Client: My target is the peptidase M12B domain of Bombyx mori A disintegrin and metalloproteinase with thrombospondin motifs 1: LWLELAIVADNTMLKFHGRERVKHYILALMNIVSAIFNDPSLGSNITLVINKLFLYEDKDIILKYGNIKKSLEAINKWNYRHLMKLPEGSTGWDATIWLTRSQLGGPSGFAPVGGVCTKTRSAAIDRDEGLTSAFVIAHELAHLLGLTHDGEGNCQSEALRGSVMAPTVLATLHNFAWSSCSKEQFH

The starting minibinder has 66 residues: SRYLLDQYSKEDRKFILRLAKLALFKKNGEPLPKQDVKIARAFVKKNPSWKAIAIQQLGKDVIEGN

A model of the two together, with the target as the first chain:
Amino acid sequence: LWLELAIVADNTMLKFHGRERVKHYILALMNIVSAIFNDPSLGSNITLVINKLFLYEDKDIILKYGNIKKSLEAINKWNYRHLMKLPEGSTGWDATIWLTRSQLGGPSGFAPVGGVCTKTRSAAIDRDEGLTSAFVIAHELAHLLGLTHDGEGNCQSEALRGSVMAPTVLATLHNFAWSSCSKEQFH
Amino acid sequence: SRYLLDQYSKEDRKFILRLAKLALFKKNGEPLPKQDVKIARAFVKKNPSWKAIAIQQLGKDVIEGN
């Protein structure tokens, strides 16, 4: 399977990491995300490709301080405008990951469920707190792919042990464990 | 420009995962595993392009200590 990504790093990312280093950092971060999605527990390999990398130095970028729902709406409008600007015949990207150092006013990430490949619902927002944020990024990207939380019907024990789709994301680099529910939903 | 995530060597990818593991121990306030720190320091010495990221994740004292 092949998933084309746009990655957006807002001005807070560039300020924190530095203009010269932020690309190298994002590639490192996304290598961890790729390892999570290629864990045998998911039962299938997925190839992540960064189709486009947007690096914003402009502090007038559209996030709403402390309001994750309005921020999610704003980045999906941003994503729509950019997909609509693509030349005819260009395929664009399947999903967008917006990275910020800013506080989101709630959870560390947020995404529409099942929005992948749409023009209006294919962007997720994730707070960068370092390389351990790869687990939140994987969780929100999985939401875009249509996966739902473990423990809201089935897979309660797997959620308690820190599966990727547990309602509270735990960084467990010793165990990139997808639940049987996630495996079934993916296939 | 399009970026394939496998452009890093196998050894770079091992280092990235080791660095993330160490960052998790630090975030949780747990003692860093000494063997992993030793390996990370050695890798950074041989691969200085990783130094800035390693220091940012773990601190200068961890990466350049001893």

Where does it sit?

Consultant: Its opening loop runs alongside the target strand containing V49 and I50. Helix 1 lies across target A28, I32, L131 and T132, while helix 3 meets target H24, Y25 and L131. All structures and outcomes here are computed predictions, and real binding may differ. Each candidate is compared with the reference, the best binder so far.

Client: Does I53M improve the fit to the target?

Consultant: No, predicted binding is about the same. In helix 3, methionine keeps isoleucine's contacts with target H24 and Y25 and also reaches A28, to no evident benefit. The start remains the reference.

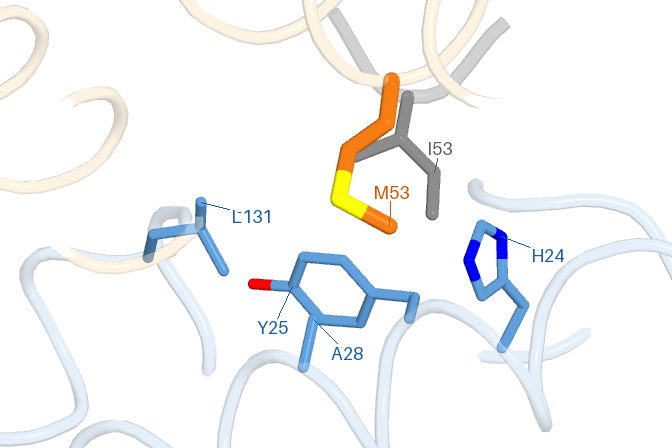
I53M near target H24, Y25 and A28, with the old side chain gray, the new one orange and target residues blue. In every panel, a dashed line is a polar contact in that particular model; a bond that most other predictions lack is treated as absent in the text.

Client: Does L5K+K21L+Q57L gain or lose affinity?

Consultant: It is predicted to lose a great deal. In the reference, binder L5 rests against target M30, L48 and I50, binder K21 grazes target L173, and binder Q57 hydrogen-bonds to the target's L131 backbone. The candidate cannot be placed reliably, so its contacts are unknown and no single substitution can be blamed.

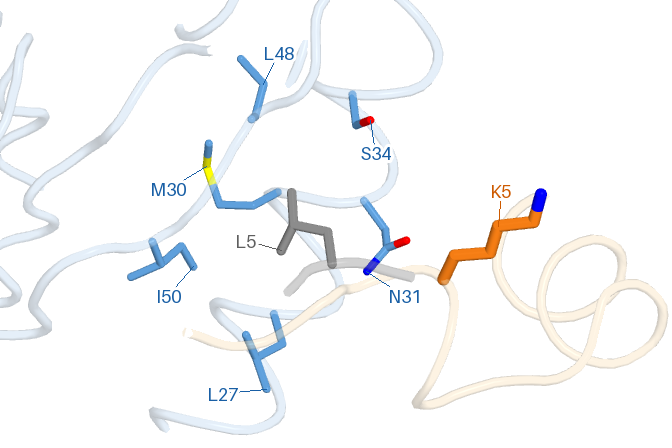
L5K, laid onto the earlier design's pose, near target M30, L48 and I50.

Client: Which binds more tightly, R2E or the reference?

Consultant: Neither; they are predicted to be equivalent. The loop arginine forms a salt bridge with target E4, whereas glutamate only brushes target I50 and N51. That bridge seems dispensable, though R2 stays.

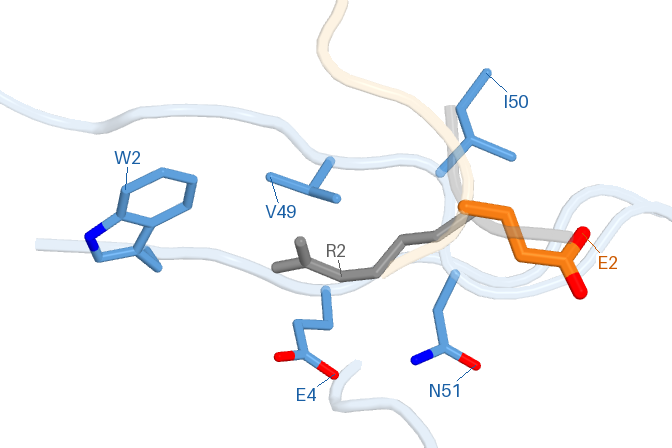
R2E near target E4, I50 and N51.

Client: Does A52E improve complementarity?

Consultant: No, modelled binding is essentially unchanged. Both side chains lean from helix 3 against target R21, and glutamate forms no salt bridge despite the opposite charge. Alanine stays.

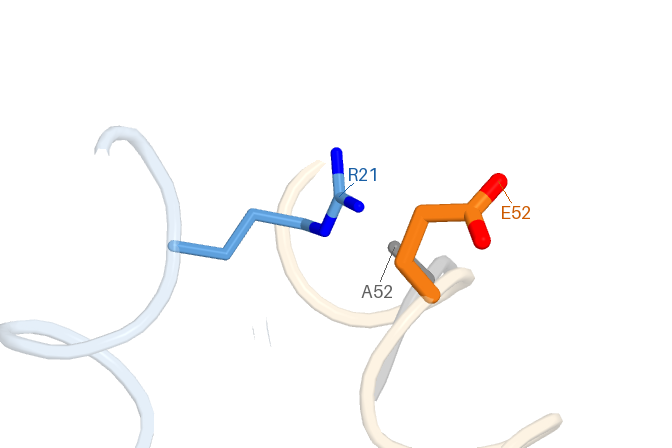
A52E beside target R21.

Client: Is affinity gained or lost with Q57I?

Consultant: Predicted affinity falls sharply. Glutamine in helix 3 touches target G130 and L131 and hydrogen-bonds to the latter's backbone; with isoleucine, no dependable placement emerges. A branched, nonpolar side chain cannot make that bond, which plausibly explains the loss.

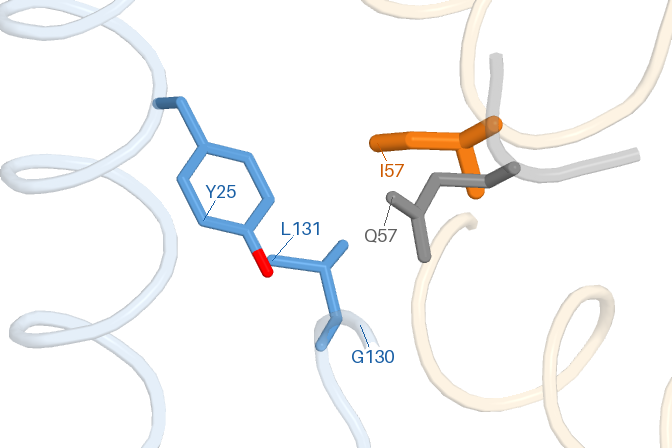
Q57I near target Y25, G130 and L131.

Client: Compare A20F with the reference: which holds tighter?

Consultant: A20F does in the predictions, and becomes the reference. Alanine in helix 1 reaches only target I32; phenylalanine adds L131, T132, F135 and F176. The ring probably fills a largely hydrophobic hollow. Nearby, binder L24 gains contact with target F135, while binder L17 loses target I32.

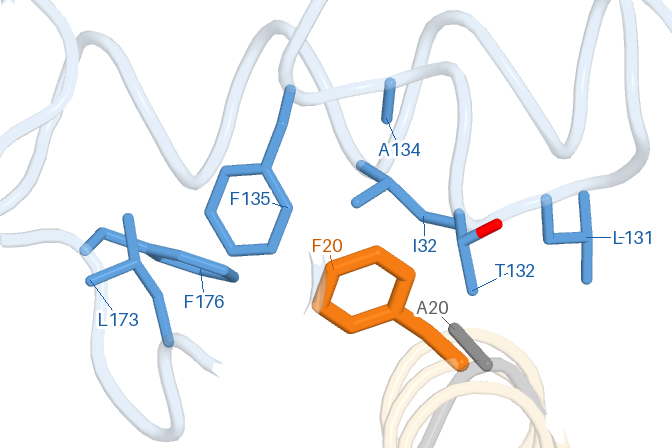
A20F among target I32, L131, F135 and F176.

Client: Does Q7E improve the interface?

Consultant: No, expected binding stays level. The loop glutamine only skims target L27, and glutamate finds no lasting partner, so little seems at stake. Q7 stays.

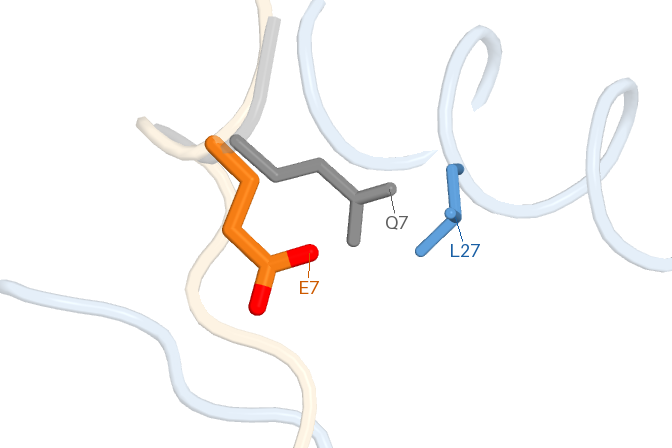
Q7E near target L27.

Client: Does Y3S raise or lower affinity?

Consultant: Neither, as modelled, so it is not adopted here. Tyrosine contacts target K23, I50 and L53 and pairs backbones with I50. Serine touches target V49 and bonds to the I50 backbone, while binder L4 takes over the backbone pairing. This rearrangement may offset the losses, which include binder R2's salt bridge and binder L5's hydrogen bond to target N31.

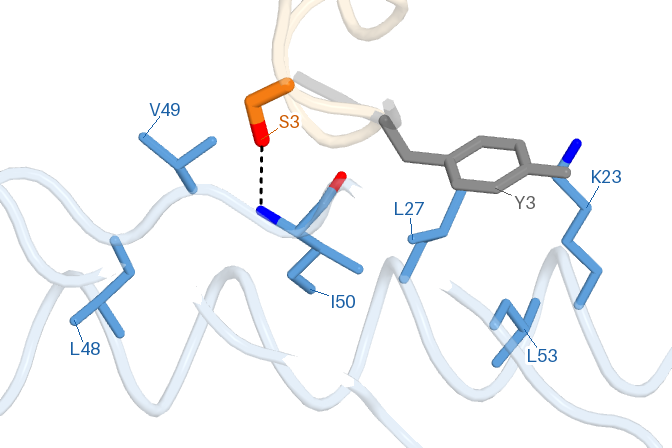
Y3S near target K23, V49, I50 and L53.

Client: Which binds more tightly, Y3S+L24V+Q57E or the reference?

Consultant: The candidate is predicted to, and all three substitutions carry forward. Serine rearranges the loop as before. Binder position 24, in helix 1, trades target T132, F135 and A171 for T172 and H174. Binder E57 keeps glutamine's contacts, including the bond to the target's L131 backbone. Y3S alone is neutral, suggesting the gain involves the others, but neither is isolated.

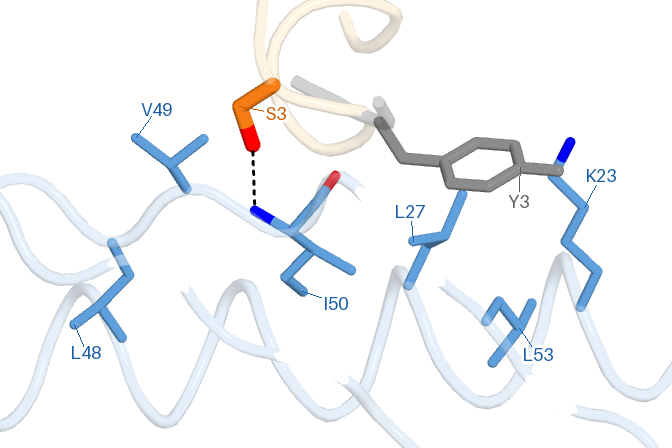
Y3S, from the combined candidate, near target V49 and I50.

Client: Does Y8L improve complementarity?

Consultant: Yes, predicted binding improves, making this the reference. In the opening loop, leucine keeps contact with target L27 and N31 but gives up tyrosine's hydrogen bonds to target H24. Binder S49 also loses its bond to H24, and binder L4 leaves target L27, while binder Q7 gains a hydrogen bond to target K23. The smaller side chain may let the loop settle better, but the contacts alone do not explain the gain.

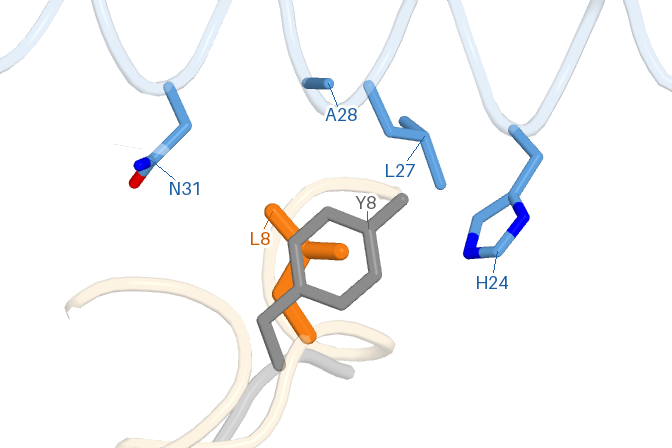
Y8L near target H24, L27 and N31.

Client: Does R2Y gain or lose affinity?

Consultant: Neither, by prediction. Both side chains sit at the fringe, scarcely meeting target V49 and I50. The reference stands.

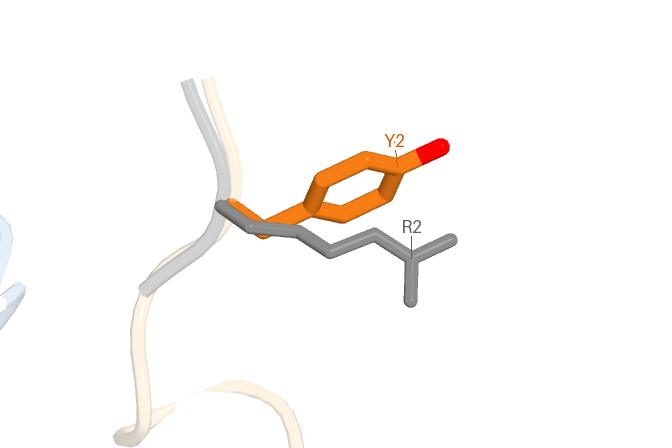
R2Y, with no target residue close enough to draw.

Client: Which holds tighter, L17K+F25D+I53K or the reference?

Consultant: The reference, by a large predicted margin. Binder L17 lies against target I32 and A35, whereas lysine hardly reaches I32. Aspartate replaces binder F25's packing against target H174 with a hydrogen bond, and binder K53 keeps target Y25 but loses H24. Binder R13 and I16 also lose target N31, and binder N28 its bond to target H174. Putting charges into nonpolar contacts is probably costly, though each substitution's share is unknown.

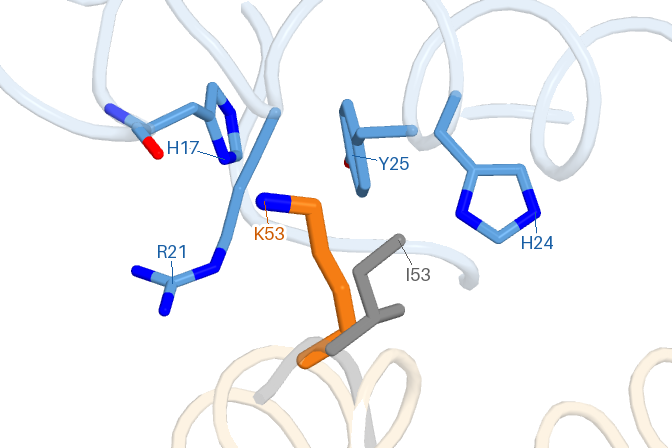
I53K near target H24 and Y25.

Client: Does S1D+R13Q+V24R improve the fit?

Consultant: No, computed binding worsens. Binder position 1 loses its faint contact with target W2 and V49, while position 13 still meets target N31. Arginine exchanges valine's packing against target T172 and H174 for F135 contact and a bond to the T172 backbone. Binder N28 loses its hydrogen bonds to target T172 and H174, gaining one to the A171 backbone. That disturbance may matter, but no substitution is isolated.

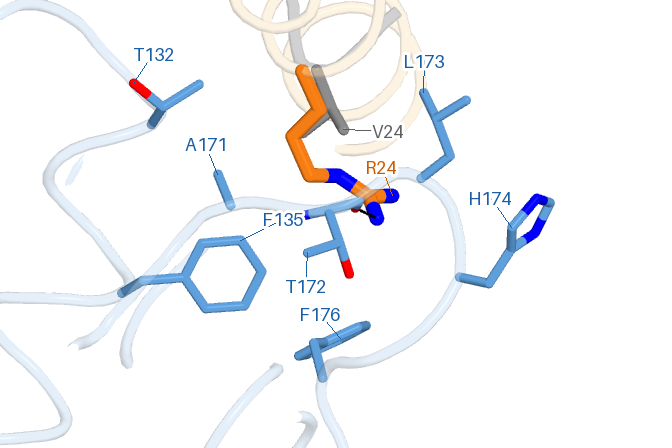
V24R near target F135, T172 and H174.

Client: Is affinity gained or lost with K27V?

Consultant: Predicted affinity hardly moves. Lysine in helix 1 forms a salt bridge with target E129 and contacts T132 and T172; valine only grazes that area. Competition from water may make the bridge worth little. K27 stays.

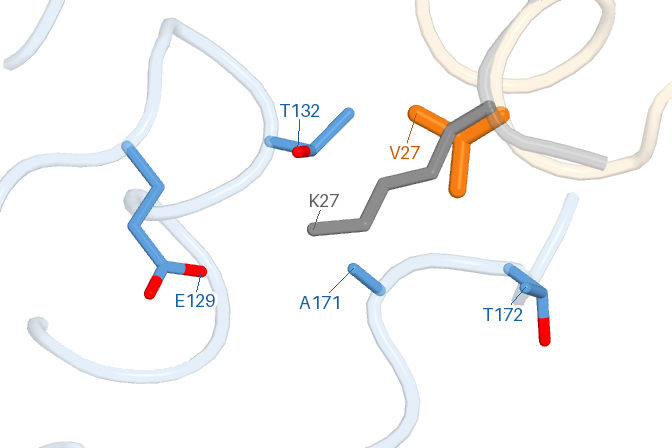
K27V near target E129, T132 and T172.

Client: Compare V24I with the reference: which binds more tightly?

Consultant: They look equivalent in the predictions. Isoleucine keeps target T172 and H174 and adds F135 and L173, without apparent reward. Valine stays.

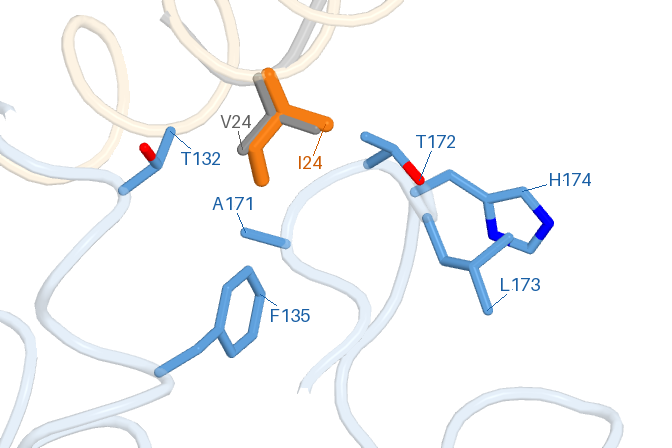
V24I near target F135, T172, L173 and H174.

Client: Does R13S improve the interface?

Consultant: No, expected binding is about the same. Arginine in helix 1 rests against target N31 and serine hydrogen-bonds to it, apparently an even trade. R13 stays.

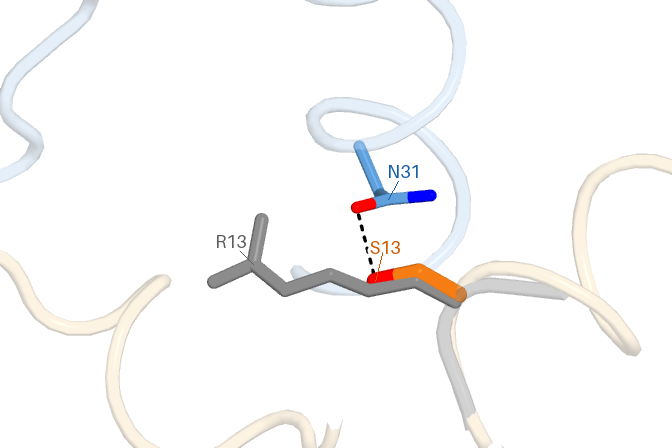
R13S beside target N31.

Client: Which design is best overall?

Consultant: The one carrying Y3S+Y8L+A20F+L24V+Q57E, with a confidently modelled interface and far better predicted binding than the start: SRSLLDQLSKEDRKFILRLFKLAVFKKNGEPLPKQDVKIARAFVKKNPSWKAIAIQELGKDVIEGN

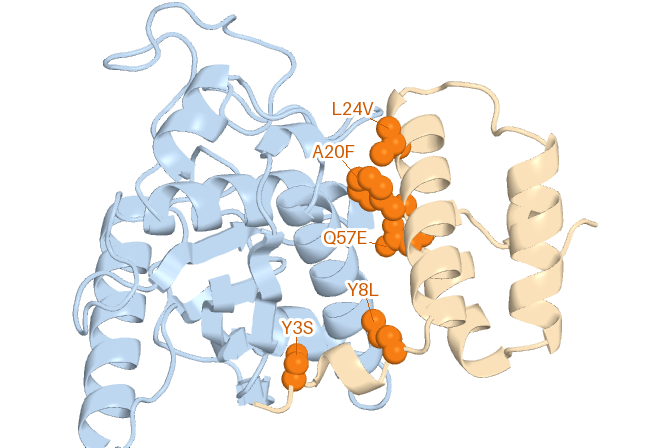
The final complex, with the target pale blue, the binder pale orange and side chains that differ from the start as orange spheres.

Client: What does this target want from a binder?

Consultant: The predictions favor a large hydrophobic side chain, here phenylalanine, at binder position 20, against target I32, L131, F135 and F176. They prefer leucine to tyrosine at position 8, and favor glutamine or glutamate at 57, able to hydrogen-bond to the target's L131 backbone. The opening loop keeps backbone pairing with target I50, and valine or isoleucine suits binder position 24.

They argue against isoleucine at 57 and, on evidence from combined substitutions only, against charges at binder positions 5, 17, 24, 25 and 53, which seem best kept nonpolar. Positions 2, 3, 7, 13, 27 and 52 tolerate the single substitutions tried, and the salt bridges to target E4 and E129 appear to add little predicted affinity.